Client: My binder is an 82-residue minibinder, and its target is a glutaredoxin family protein from Actinomycetes. What surface does it cover?

Target: MTTVTLIGKPGCHLCEDARAVVDAVLAEFPGVGMLERSILDDPALHERYWDEIPVVMIDDAVHTIYRVDADRLRAALAAAQA

Starting binder: DNDEEEDEEILRIIRYRINRFGTPEQREELLRLLDEGASIEELVWYFPFVMYDAYENGVISDEQMEEFLRVRAMIRAILAAR

Predicted complex (target, then binder):
Amino acid sequence: MTTVTLIGKPGCHLCEDARAVVDAVLAEFPGVGMLERSILDDPALHERYWDEIPVVMIDDAVHTIYRVDADRLRAALAAAQA
Amino acid sequence: DNDEEEDEEILRIIRYRINRFGTPEQREELLRLLDEGASIEELVWYFPFVMYDAYENGVISDEQMEEFLRVRAMIRAILAAR
């Protein structure tokens, strides 16, 4: 099962923007899972990603940082499902 | 103290580059973050976001992006040493 993970933190406007794009794209891919993580809840995530949030991962690979492009995410998920 | 002097120098670097390469909205957002008393961590997060955005929009060259990455690494090392 392909899973998209959004790594961010509370109060992050770009993280909210990224979530909106991810939610919209994932509506087109009902078999793709969604996880949300906060750098405030996990010291390892904080150490790795604090200045790159929002981070969007597809499975174990970083797809993008800061901004999510719906077309690029859509293409990446289609490829992962092939 | 020494952290406060380092923060002032970090902020000088960030302000210079965001004022030079950021959009008008990004420059206004920096002022808002400063006025709200944003942490050094939040301000340092905002800096690479602006520079990545500038690079993707063709505002800065590959050479300027590489210079920024060195500055980012220096700032991260300063903060990690605390």

Consultant: A largely loop-built patch, where the target's acidic D51 and E52 lie between W50 and I53, along with L14, I65, Y66 and the basic R67. Binder helix 3 runs across it, while helix 4 brings two arginines to the acids. Every structure and binding effect here is a computed prediction, with no laboratory measurement behind it.

Client: What does E42D do in the binder's helix 3?

Consultant: It is predicted to stabilize the complex greatly. The glutamate only grazes target K9, whereas the shorter aspartate forms a salt bridge with it, and binder P48 gains contact with target D51. The charge is unchanged, so better placement probably explains the gain. This mutant becomes the baseline.

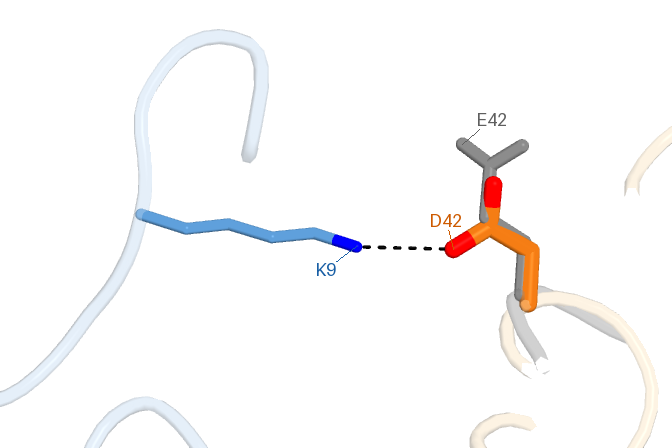
E42D beside target K9, with the old side chain gray, the new one orange and target residues blue. Here and below, any dashes link polar atoms that lie close in one sampled model; some don't hold up in repeat predictions, and the text doesn't count them.

Client: And F49N, in the same helix?

Consultant: Predicted affinity decreases sharply, and the mutant has no reliable docked position. The phenylalanine lies against target L14, Y66 and R67, a surface that a small polar amide probably covers poorly. F49 stays.

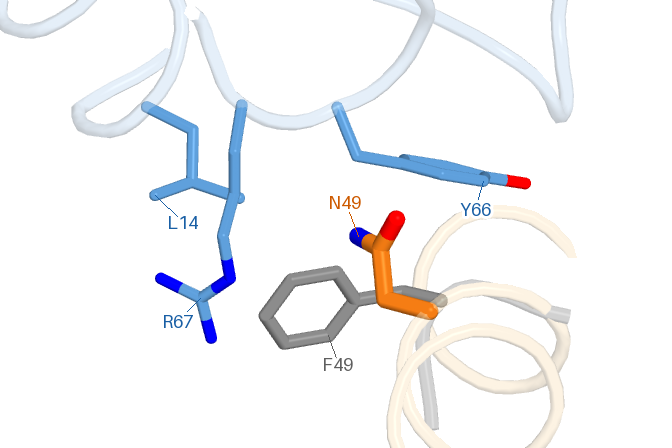
F49N, laid onto the earlier design's pose, with target L14, Y66 and R67.

Client: How does E41F fare?

Consultant: The modelled interaction gets much weaker, so the swap is dropped. The glutamate hydrogen-bonds to target H46 and rests against W50. A rigid ring may be too bulky here, though the mutant's placement is too uncertain to show a clash.

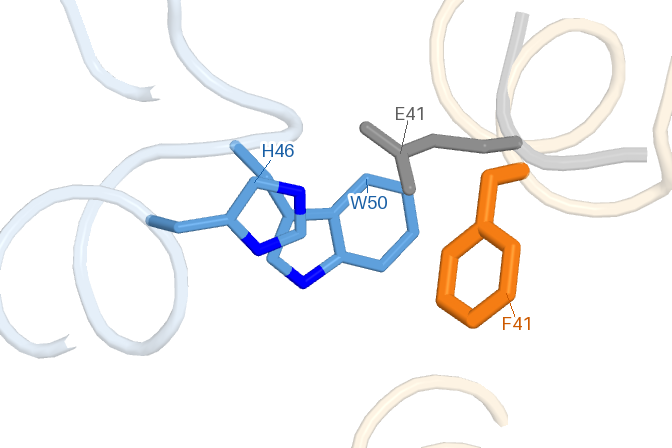
E41F near target H46 and W50.

Client: What about R76K, in helix 4?

Consultant: It is predicted to destabilize the complex severely, leaving no trustworthy arrangement. The arginine forms a salt bridge with target D51 and hydrogen-bonds to the backbone of E47. Lysine keeps the charge but has fewer hydrogen-bond donors, which may matter in this baseline. R76 remains.

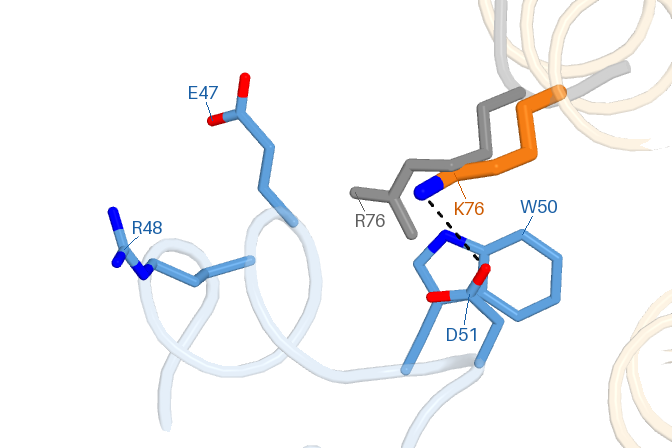
R76K with target E47, R48, W50 and D51.

Client: What happens with D42L?

Consultant: Predicted affinity decreases steeply, and how the mutant sits is unclear. Leucine cannot form the salt bridge to target K9, and it may be an awkward, greasy neighbour for that charge. The baseline keeps aspartate.

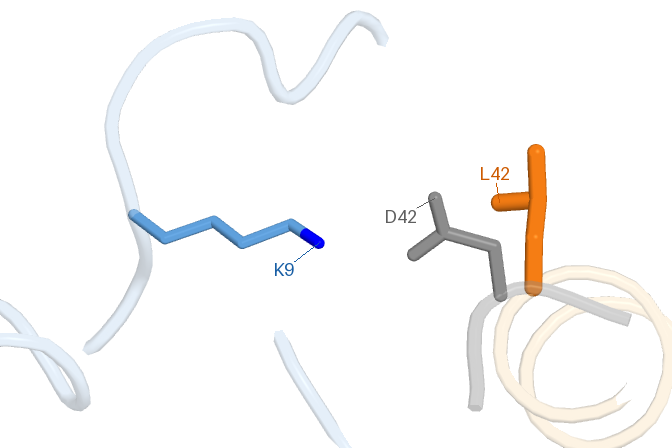
D42L next to target K9.

Client: And R72K/R76K together?

Consultant: The modelled interaction gets far weaker, with no dependable binding geometry, and both arginines stay. In the baseline, binder R72 bridges target D51 and E52, while R76 also engages D51. Since R76K alone already does comparable harm, this says little about position 72.

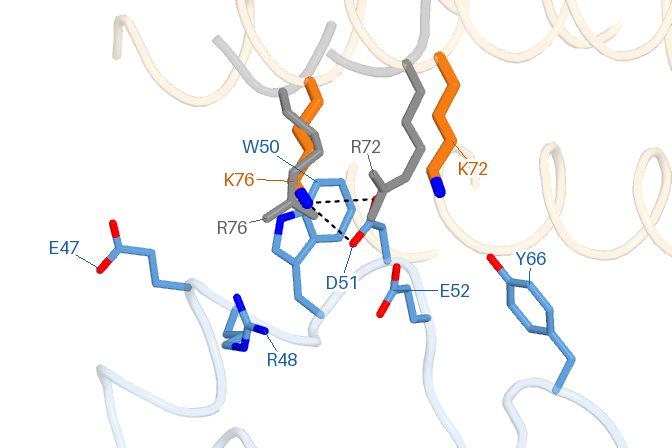
R72K/R76K with target E47, R48, W50, D51, E52 and Y66.

Client: How about Y52W/R72K?

Consultant: This pair is predicted to destabilize the complex greatly, and it too lacks a credible placement. Binder Y52 normally rests on target I65 and Y66, where tryptophan might be too large, and lysine might span the target's two acids less well than R72. Either swap could be responsible, and neither is kept.

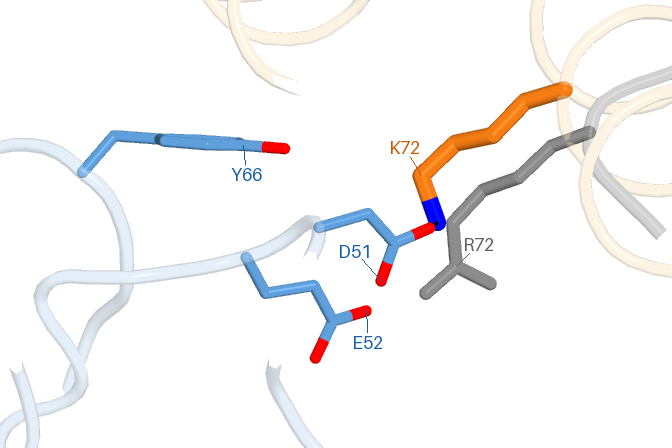
R72K with target D51, E52 and Y66.

Client: What does D1S do at the binder's N-terminus?

Consultant: Predicted affinity increases. Neither aspartate nor serine makes lasting contact with the target from this loop, so the contacts don't explain the gain. The new baseline carries D1S along with E42D.

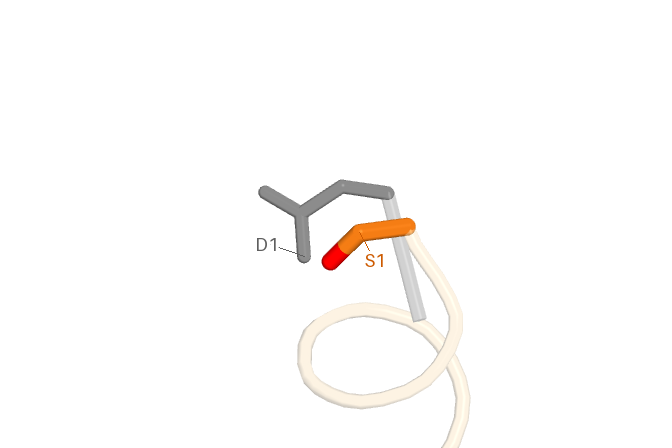
D1S, with no target residue close enough to be drawn.

Client: And W45H/P48A, in helix 3?

Consultant: The modelled interaction gets much stronger, and both swaps join the baseline. Tryptophan touches target L14, D51 and Y66, while histidine settles against D51 and I53, and both hydrogen-bond to that isoleucine's backbone. Alanine only brushes D51 and Y66, which proline contacts more fully. Smaller side chains may seat the helix better, or removing proline may regularize it, but the credit belongs to the pair.

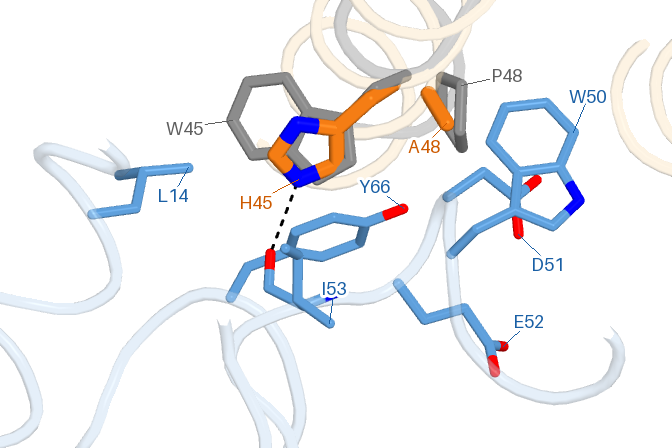
W45H/P48A with target L14, W50, D51, E52, I53 and Y66.

Client: What comes of F49A/R76E?

Consultant: A large decrease in predicted affinity, so the baseline stands. Alanine keeps target Y66 but loses L14 and R67. In this baseline, binder R76 bridges target D51, leans on W50 and hydrogen-bonds to the E47 and R48 backbones. Glutamate gives that up and puts a negative charge beside D51, and binder R72 loses some contact with target E52. Both lost coverage and repulsion plausibly contribute.

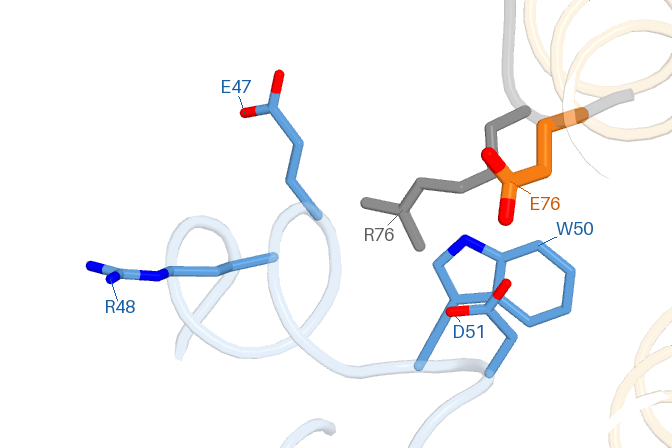
R76E with target E47, R48, W50 and D51.

Client: What about E41P/L79M?

Consultant: Predicted affinity is about the same, and the pair isn't adopted. Proline loses target H46 but still meets W50, as does methionine in place of helix 4's leucine. Binder R76 also fits less closely against target D51. The H46 hydrogen bond appears dispensable here.

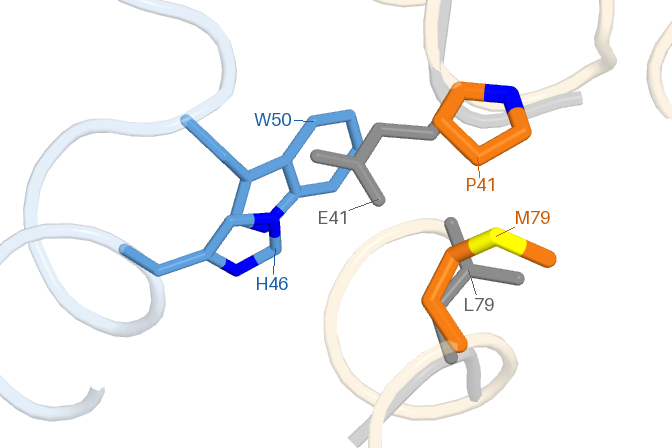
E41P/L79M near target H46 and W50.

Client: And A48G?

Consultant: The modelled interaction is essentially unchanged. Alanine skims target D51 and Y66, and glycine skims only Y66, so the methyl group seems to add little. Alanine stays.

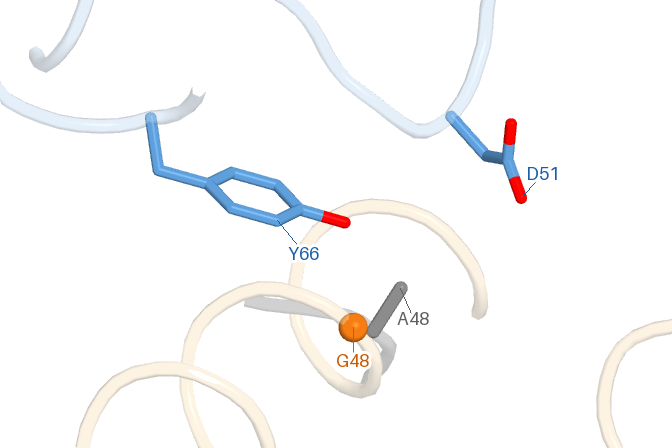
A48G with target D51 and Y66.

Client: How does F49Y/D53I fare?

Consultant: It is predicted to leave the complex about as stable, and the baseline holds. Tyrosine covers target L14, Y66 and R67 just as phenylalanine does. Isoleucine gives up binder D53's salt bridge and only grazes R67, suggesting that the bridge is optional, unless tyrosine compensates.

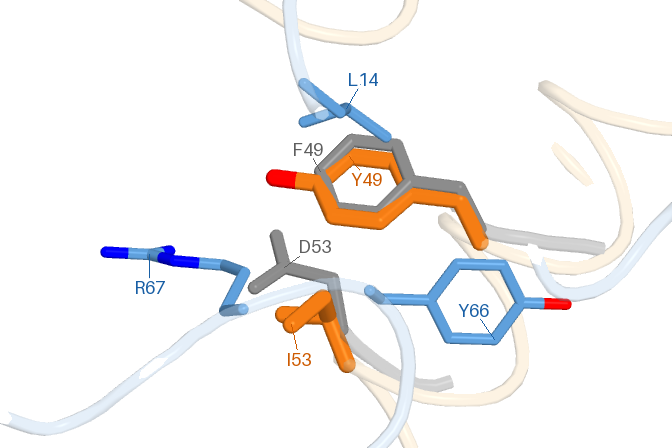
F49Y/D53I with target L14, Y66 and R67.

Client: What does R76K do on the present baseline?

Consultant: This time predicted affinity hardly moves. Lysine keeps the salt bridge to target D51 and the contact with W50 but loses the backbone hydrogen bonds, and binder R72 eases away from target E52. Perhaps the swaps adopted since make the interface more forgiving, so that a cost in one design needn't transfer to another. Arginine is retained.

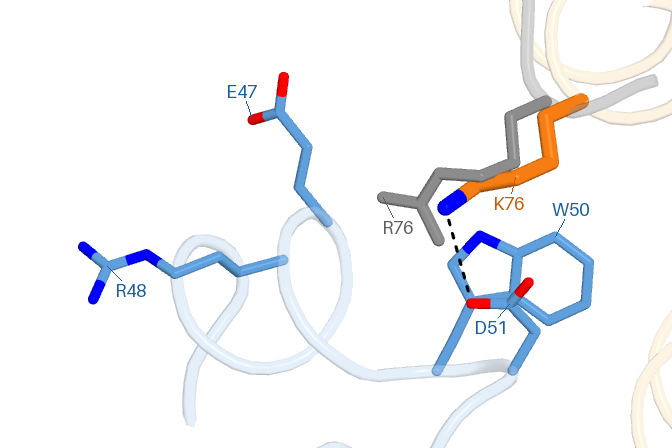
R76K beside target E47, R48, W50 and D51.

Client: And E41Q?

Consultant: The modelled interaction stays about level, so glutamate remains. Glutamine lets go of target H46 while still touching W50. As with proline, this baseline seems to need neither the charge nor the hydrogen bond.

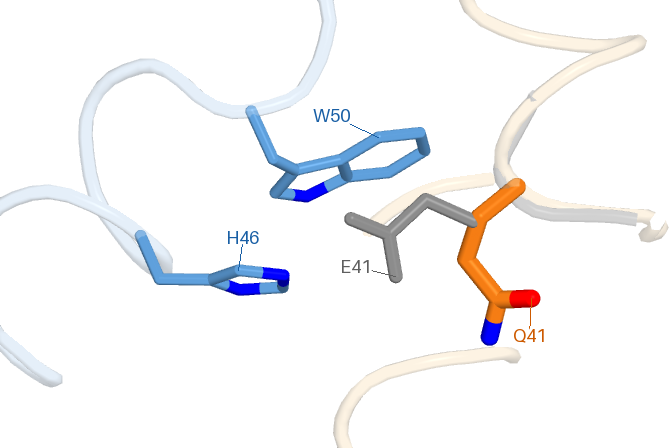
E41Q with target H46 and W50.

Client: What happens with D42R?

Consultant: There is no real change in predicted affinity, and D42 stays. Arginine loses the salt bridge to target K9 and finds no steady partner. It may simply turn toward solvent. The bridge evidently isn't essential now, so its loss may not fully explain leucine's result on the earlier baseline.

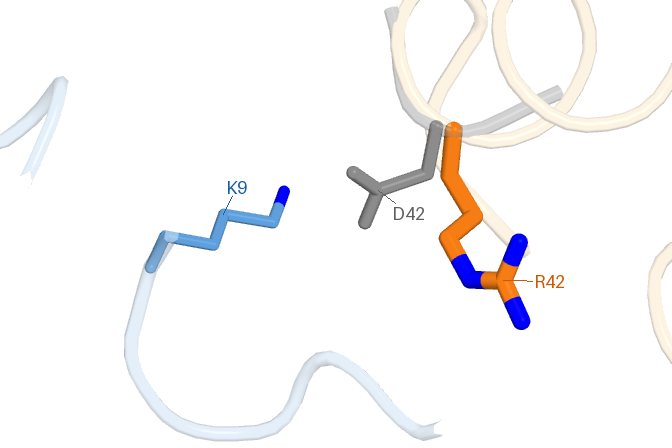
D42R near target K9.

Client: How about A48L/F49M?

Consultant: The pair is predicted to destabilize the complex, and is set aside. Leucine makes fuller contact with target D51 and Y66, but methionine holds only Y66, losing L14 and R67. The missing ring fits the pattern at binder position 49, though crowding by leucine could also contribute.

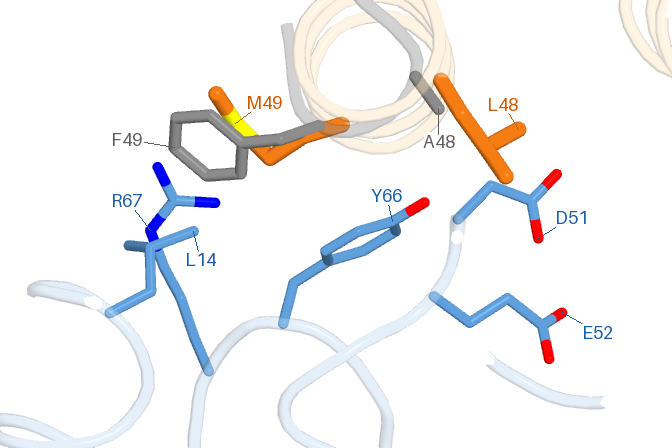
A48L/F49M with target L14, D51, E52, Y66 and R67.

Client: And D53Y/R76H?

Consultant: Predicted affinity is much as before, leaving the baseline in place. Tyrosine drops the bridge to target R67 and makes no lasting contact. Histidine loses the backbone bonds but still touches target W50, and hydrogen-bonds to D51 in place of the salt bridge. Binder R72 again loses some contact with target E52. A hydrogen-bond donor facing D51 may be enough here.

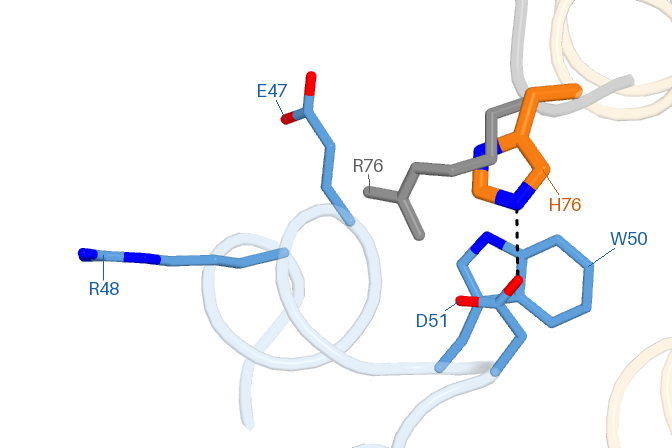
R76H with target E47, R48, W50 and D51.

Client: What does L79I do?

Consultant: The modelled interaction is neither clearly stronger nor weaker. Both side chains lie against target W50, which seems to accept different hydrophobic shapes. Leucine stays.

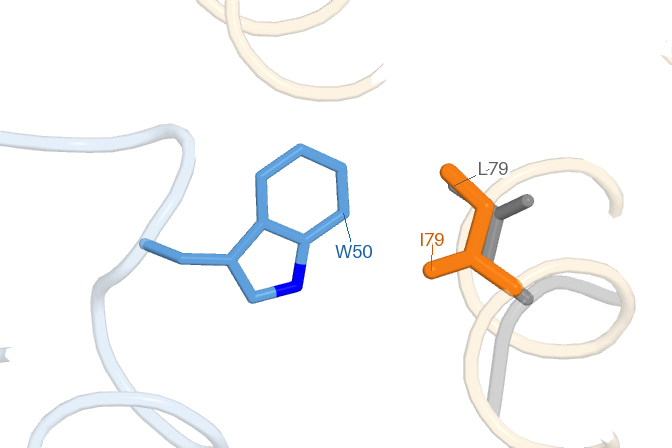
L79I beside target W50.

Client: Which design comes out best overall?

Consultant: The baseline carrying D1S/E42D/W45H/P48A. Its modelled interaction is much stronger than the starting design's, and its interface is predicted with confidence.

Final binder: SNDEEEDEEILRIIRYRINRFGTPEQREELLRLLDEGASIEDLVHYFAFVMYDAYENGVISDEQMEEFLRVRAMIRAILAAR

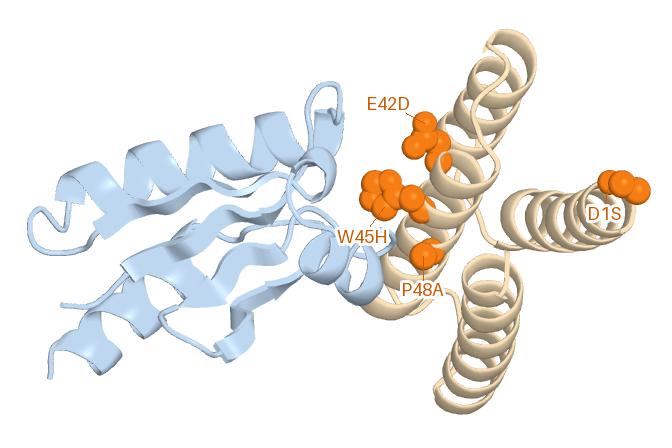
The whole final complex, with the target pale blue, the binder pale orange and side chains that differ from the start as orange spheres.

Client: So what does this target want from a binder?

Consultant: The predictions favor an aromatic ring at binder position 49, phenylalanine or tyrosine, over target L14, Y66 and R67. They favor histidine at 45, bonded to the target's I53 backbone, together with a small residue at 48. Binder Y52 covers target I65 and Y66, while V44 and a hydrophobic residue at 79 meet W50, though V44 is never varied and Y52 never alone.

The target's acidic D51 and E52 are best faced with positive charge or hydrogen-bond donors. Arginines at binder positions 72 and 76 are the safest choice, since lysine at 76 is tolerated only in the later baseline. Aspartate at 42, opposite target K9, brings a large predicted gain early on, although that bridge and those of binder positions 41 and 53 with the target look dispensable in the final design. Serine at 1 is favored without any direct contact.

The predictions argue against asparagine at 49 and, on the earlier baseline, phenylalanine at 41 or leucine at 42. From paired swaps, they also suggest avoiding other non-aromatic residues at 49 and an acid at 76, beside the target's D51.